# Sequence changes in a minibinder against phosphoserine phosphatase RsbU

The target is phosphoserine phosphatase RsbU from *Anaerobiospirillum thomasii*.

Target sequence: MSMTMTTLRLSLRQGLPLEEVMYHINNTLAERNPYMMFVTLFVVKVDARSRHCEAANAGHCFPIVFNNDTLYELDTVSGPAIGAIEDVHYEKYSFDLKSGDGFIIYSDGISEAQNSKAEFFSVGHILKTVREHEKLMPRDMLDAINKEIDAFRGTAYQSDDITALCFKLK

Starting binder sequence: MIFKFLLSKISDKVSHIYPSFKTKGKSKTRIYIFIDDENGDLYIIAIQTPDKDGKEDSKSNVLYEYLKQ

The two are predicted to dock like this:
């Protein structure tokens, strides 16, 4: 894992295009992956001035984009999980964020959270929660999602795989 | 809070980014935020690993750094 992060840092510092960043990270892990330890990776590059975004998704949960009238997943797949196959050329994709847009990146620990009946929380619950709270600022939005997960789990064991980031554009 | 403060230095157009998460112990997912203030770019990267052979700092699963420090 430290070699993947080292490659990532070096590639970004050189200003490489996202396709090249993904290519180098993948080959670094695939070359030294004797136990087939695959990594999911989502990267988004946000141009702070134009709000133009470029992204690539290698097997990670689809991020969620939301505002007052829209709610959708960024469901574009750029390629397989990192380290699975050598010599993969990942496709980047582009989109623009607008003032008021919200963006959520989350771990599968959220969608795979289970209740006492072993039912998954699922993306549907995440989307419902976001829709019901679309005007909340990011901290309160993540608090709302967390409360829904806690309620869904009830007395079931609490997972330690929950990680999420939310941001909204001014 | 520290993350919000740092991002205000990039652009007033990319404000109100609030990393919020819950973890109890080690997490398989980390979110890295790399700041290129020379070019006005922000990279947000989510990485999920299946294995944790070594110990890692568990203070935060959301980390940030400047690229051209």

All structures, and the effects of all replacements, are computed predictions rather than measurements.

## Trial 1: T23Q and Y32L

T23Q and Y32L are predicted to be tolerated in the starting design, which remains the reference, the best design so far. Binder position 23 only grazes the target with either side chain. Leucine at 32 keeps tyrosine's contact with target M5, suggesting that no ring is needed there.

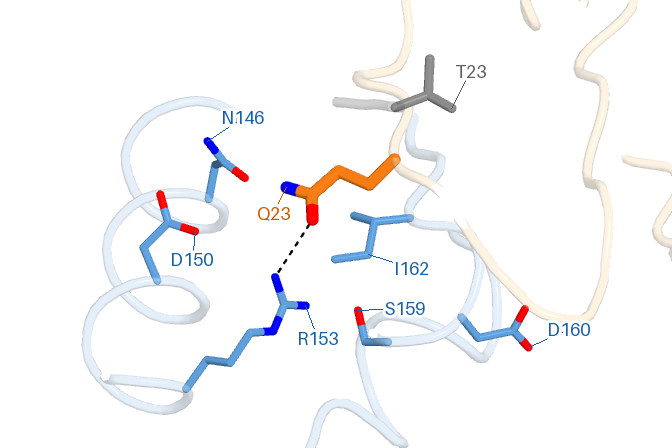
T23Q near target S159, D160 and I162, with the old side chain gray, the new one orange and target residues blue. Dashes in these pictures mark polar contacts in a single prediction; only those that persist from model to model count as bonds in the text.

## Trial 2: K24L, I47E and Q48L

Together, K24L, I47E and Q48L are predicted to be damaging and are dropped. The leucines give up hydrogen bonds to target Q158 and D108. Binder E47 gains one to target S2 but brings a charge against nonpolar V39 and L41. Either kind of change could be responsible.

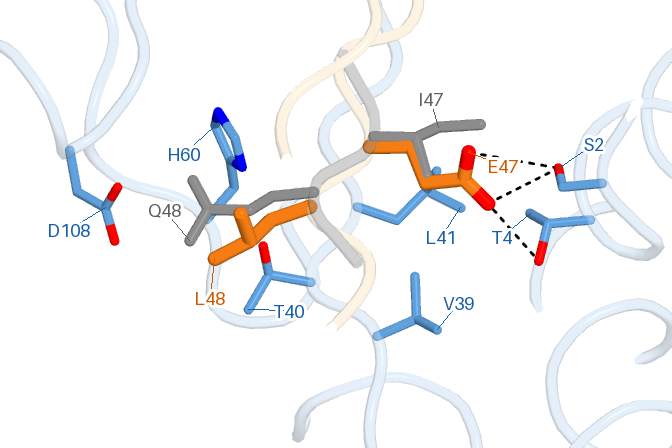
I47E and Q48L with target S2, V39, L41 and D108.

## Trial 3: Y18D and P19I

The pair Y18D and P19I, in the binder's second strand, is predicted to be advantageous and enters the reference. Binder D18 stays against target M137 and P138 and adds a backbone hydrogen bond with K168. Binder I19 rests on target L165 and F167, whereas proline made little contact. Nearby, binder F21 also reaches target L165.

Proline lacks an amide hydrogen and disrupts strands, so its removal plausibly improves pairing, although neither replacement is tested alone.

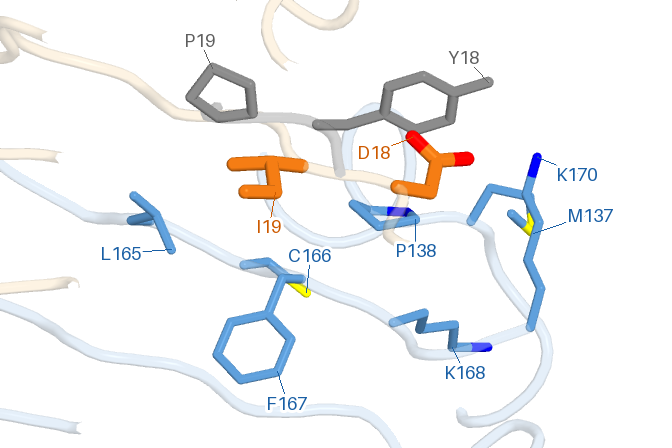
Y18D and P19I with target M137, P138, L165, F167 and K168, the old binder overlaid on the new pose.

## Trial 4: F34Y, Q48K and T49S

F34Y, Q48K and T49S are predicted to be neutral, leaving the reference unchanged. Binder Y34 retains the target's helical patch of L8, R9 and L12, while S49 only brushes target V39. Lysine at 48 turns the hydrogen bond with target D108 into a salt bridge, another way to satisfy a carboxylate.

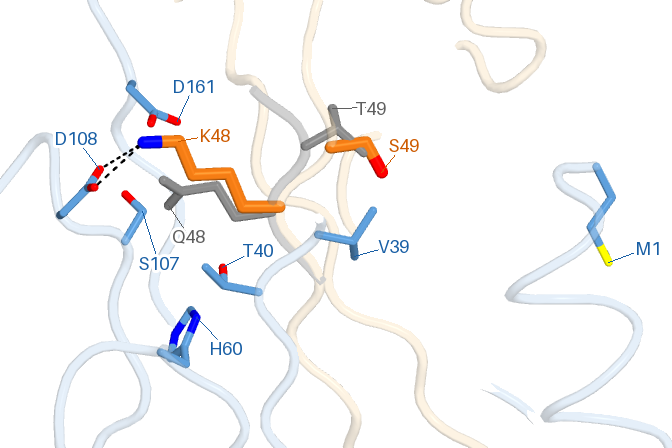
Q48K and T49S with target V39, T40 and D108.

## Trial 5: I2V, K52Y and L67A

The prediction for I2V, K52Y and L67A is damaging, so the reference stands. Valine at 2 loses target R139 and D143, and position 52 had little contact to lose. Alanine at 67 withdraws from target L12 and largely from R13, while binder F34 loses contacts on the same helix. Poorer coverage of that helix may contribute.

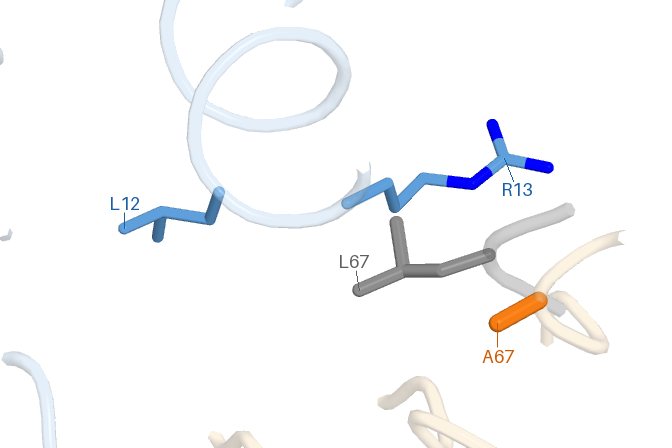
L67A beside target L12 and R13.

## Trial 6: K24R, F34M and A46V

K24R, F34M and A46V are predicted to be tolerated but are not kept. Arginine preserves the salt bridge to target D150. Methionine gives up target L8 and L12, and valine trades target H60 for I105, with no evident net cost.

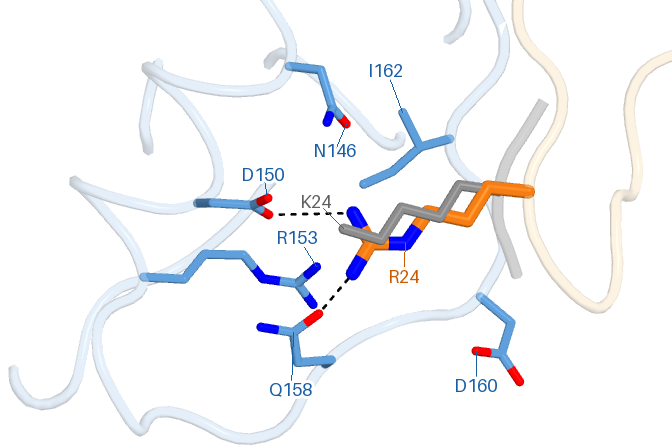
K24R near target D150, R153 and I162.

## Trial 7: S27H, D41S and D51W

With S27H, D41S and D51W, the predicted effect is neutral and the reference holds. The binder loses a hydrogen bond to target T163 and a salt bridge to K45. It also sheds a negative charge near target D47 and sets tryptophan against M37, so gains may offset losses.

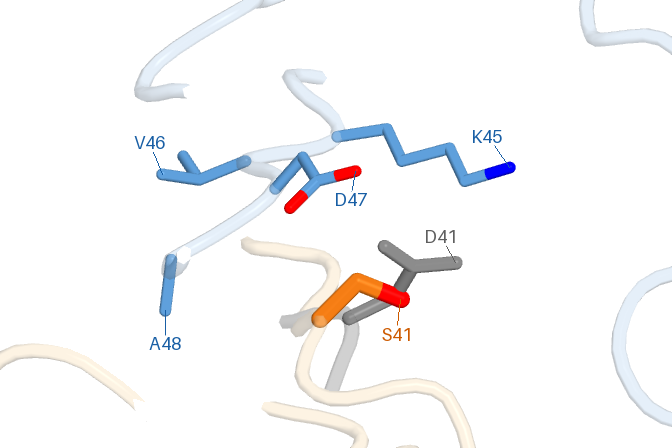
D41S beside target K45 and D47.

## Trial 8: D18W, F34Y and N61L

D18W, F34Y and N61L are predicted to be damaging and are discarded. The backbone at binder position 18 now pairs with target C166 instead of K168, the pose shifts, and binder H16 and I17 lose target K170 and L169. Since F34Y was tolerated earlier and position 61 is peripheral, the likeliest cause is tryptophan altering the strand register.

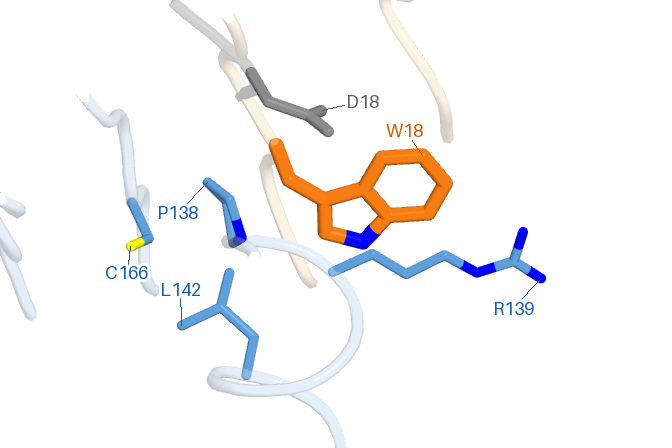
D18W with target P138, R139, L142 and C166, the old binder overlaid on the new pose.

## Trial 9: K26H, Q48N and D51H

K26H, Q48N and D51H are predicted to be tolerated, without displacing the reference. Binder position 26 stays marginal, and H51 reaches target M37. Asparagine at 48 keeps its backbone pairing with target T40 but loses the hydrogen bond to D108, which therefore appears dispensable here.

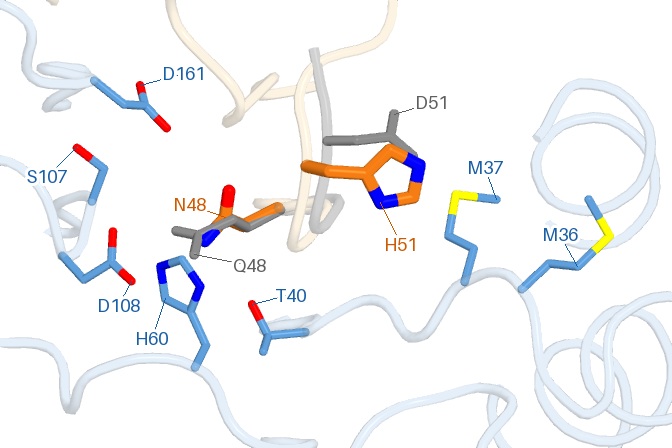
Q48N and D51H with target M37, T40 and D108.

## Trial 10: K28S and T29V

A neutral result is predicted for K28S and T29V, and neither is retained. Serine gains hydrogen bonds to target D161. Valine fits against target S107 and T163 as the similarly shaped threonine does, implying that the hydroxyl matters little.

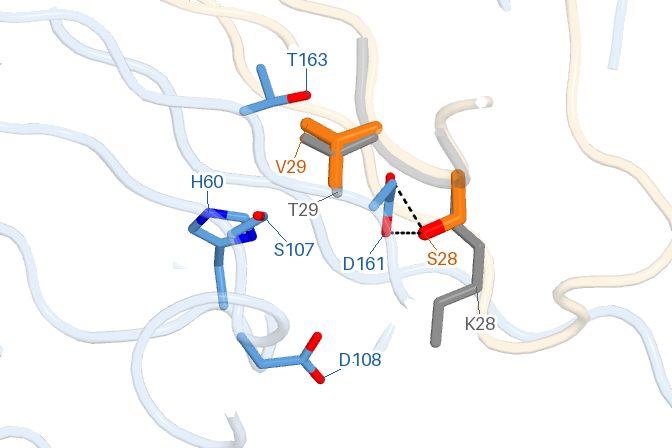
K28S and T29V with target S107, D161 and T163.

## Trial 11: T29W, Q48L and K52R

T29W, Q48L and K52R are predicted to be damaging, and the reference is unchanged. Tryptophan adds contacts with target T40, H60 and D108, leucine loses its position's hydrogen bond to D108, and arginine finds no lasting partner. The large ring may crowd this polar site. Alternatively, binder position 48 may need polarity, since lysine and asparagine are tolerated while leucine again accompanies a decline.

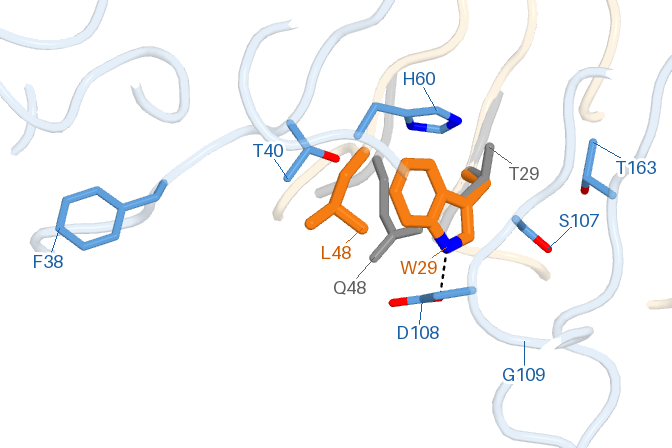
T29W and Q48L among target T40, H60, S107 and D108.

## Trial 12: I2V and Y32F

I2V and Y32F are predicted to be tolerated, though not carried forward. Phenylalanine maintains contact with target M5. Valine again loses target R139 and D143, which points toward the other replacements as the source of the damage in trial 5.

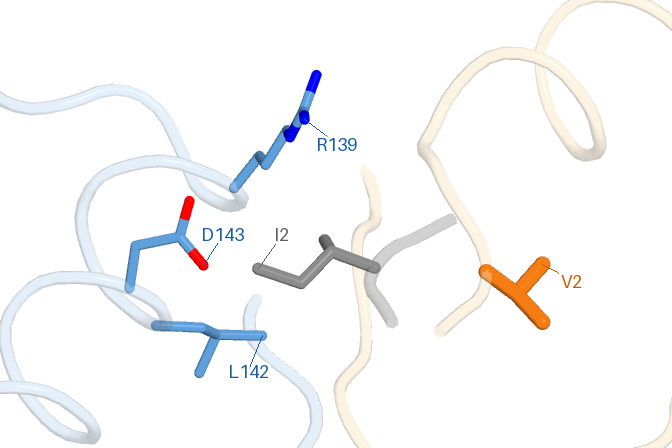
I2V near target R139, L142 and D143.

## Trial 13: I2V and T23S

Paired with T23S, I2V is again predicted to be neutral, and the reference stays. This time valine retains target R139. Serine, like threonine, only skims target I162 and T163, so neither binder position appears critical.

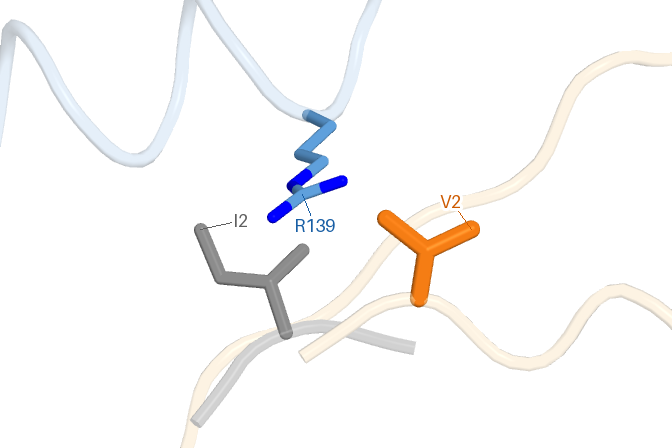
I2V beside target R139, the old binder overlaid on the new pose.

## Trial 14: I17Y and K24V

I17Y and K24V are predicted to be tolerated and are not adopted. Tyrosine keeps target A48, F167 and L169 and adds V46. Valine forfeits the salt bridge to target D150 but preserves backbone pairing with I162. A new bridge from binder K22 to target D143 may compensate.

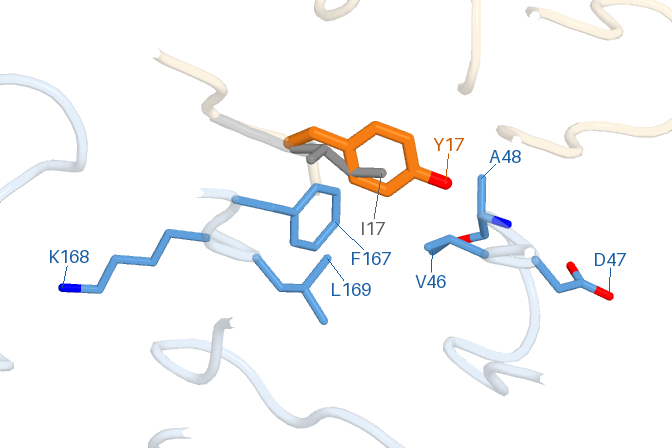
I17Y among target V46, A48, F167 and L169.

## Trial 15: S20F, A46M and I47L

The combination of S20F, A46M and I47L is predicted to be neutral, so the reference persists. Methionine extends to target I105, Y106 and A164, and leucine keeps target L41. The backbone at binder position 20 switches from target C166 to A164. This rearrangement might cancel a gain at 46, but the contacts do not settle it.

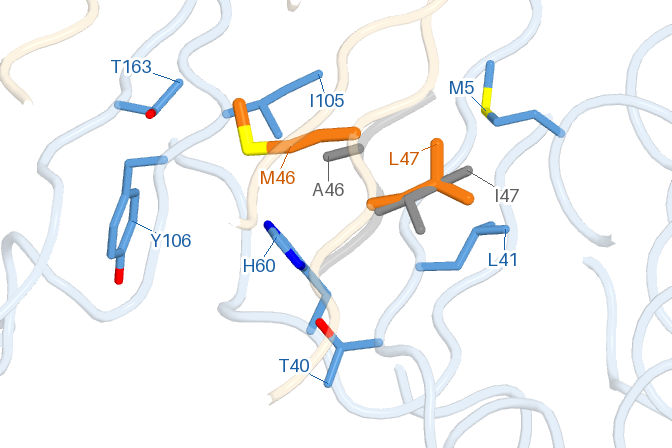
A46M and I47L with target L41, H60, I105 and Y106.

## Trial 16: I19N, E65D and L67V

I19N, E65D and L67V are predicted to be damaging and are set aside. Polar asparagine abandons the target's hydrophobic L165 and F167, and the pose shifts. The shorter side chains at 65 and 67 lose, respectively, a salt bridge to target R13 and contact with L12. Any of these losses could contribute.

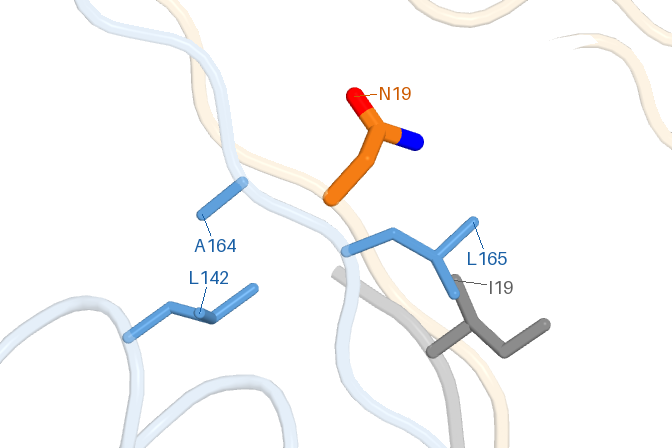
I19N near target L142, A164 and L165, the old binder overlaid on the new pose.

## Trial 17: S20Y, Y32F and I45V

S20Y, Y32F and I45V are predicted to be tolerated, with no change of reference. The main contacts survive: tyrosine pairs with the backbone of target C166, phenylalanine meets M5, and valine still reaches the nonpolar L8, L41 and V43.

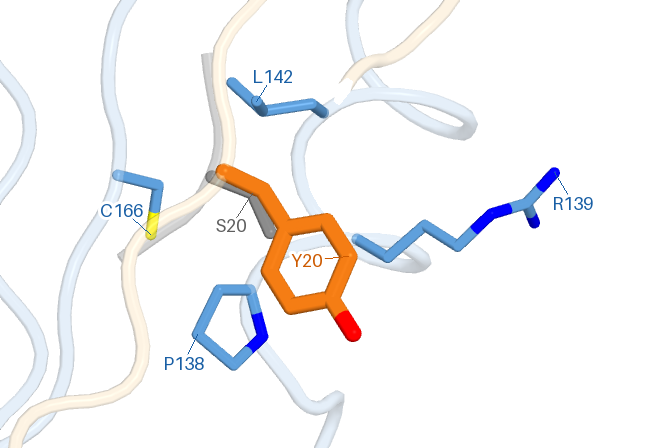
S20Y with target P138, R139 and C166.

## Trial 18: K22L, A46F and D51K

K22L, A46F and D51K are predicted to be advantageous, and all enter the reference. In the binder's fourth strand, the alanine side chain at 46 touched only target H60; phenylalanine also reaches I105, Y106, S107, T163 and L165. Leucine at 22 adds target L142 and I162. Both keep their backbone pairing, while binder K51 has no stable target contact. Added hydrophobic burial is the likely explanation, though the individual contributions are not isolated.

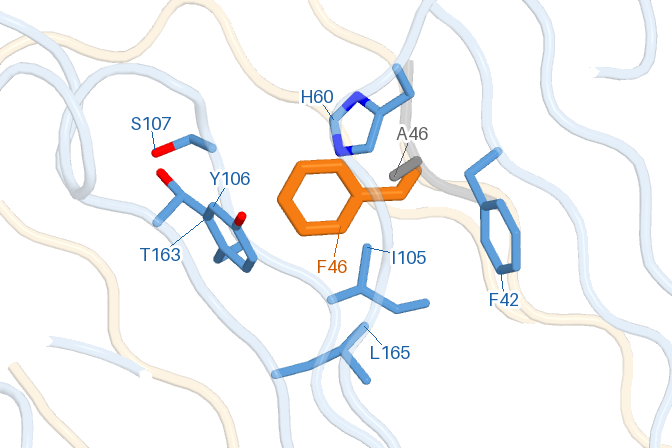
A46F among target F42, H60, I105, Y106, S107, T163 and L165.

## The final design

The best design carries Y18D, P19I, K22L, A46F and D51K. It is predicted to be far better than the start, with a confidently modelled interface.

Final binder sequence: MIFKFLLSKISDKVSHIDISFLTKGKSKTRIYIFIDDENGDLYIIFIQTPKKDGKEDSKSNVLYEYLKQ

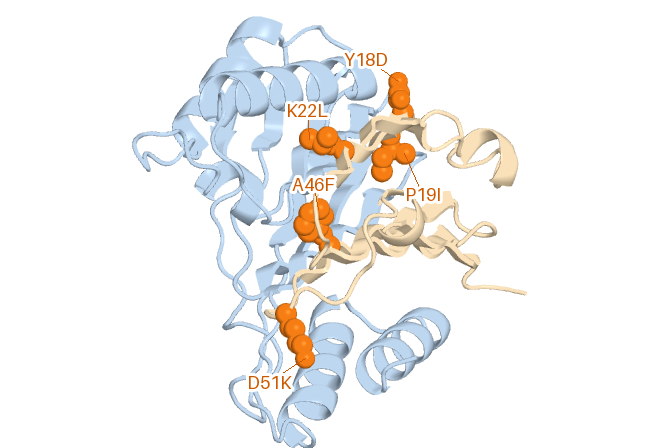
The final complex, with the target pale blue, the binder pale orange and side chains that differ from the start as orange spheres.

## What this target wants from a binder

The predictions favor two runs of backbone pairing: binder positions 16–24 along target K170 to I162, and binder positions 40–48 along target A48 to T40. Hydrophobic side chains reinforce them, notably binder I19 against target F167, L22 against target L142 and I162, and F46 beside target H60 and I105. Added contact at 46 is no guarantee, as the neutral trial with methionine shows.

The target's helix from M5 to R13 is covered by nonpolar binder side chains at 32, 34, 45 and 67, with E65 pairing with its arginines. Binder position 48 appears to suit a polar residue, and 29 a compact one. Positions 2, 23 and 32 accept modest changes.

The predictions argue against proline or asparagine at 19, tryptophan at 18 or 29, glutamate at 47, leucine at 48 and shorter side chains at 65 and 67. Each caution rests on replacements made in combination.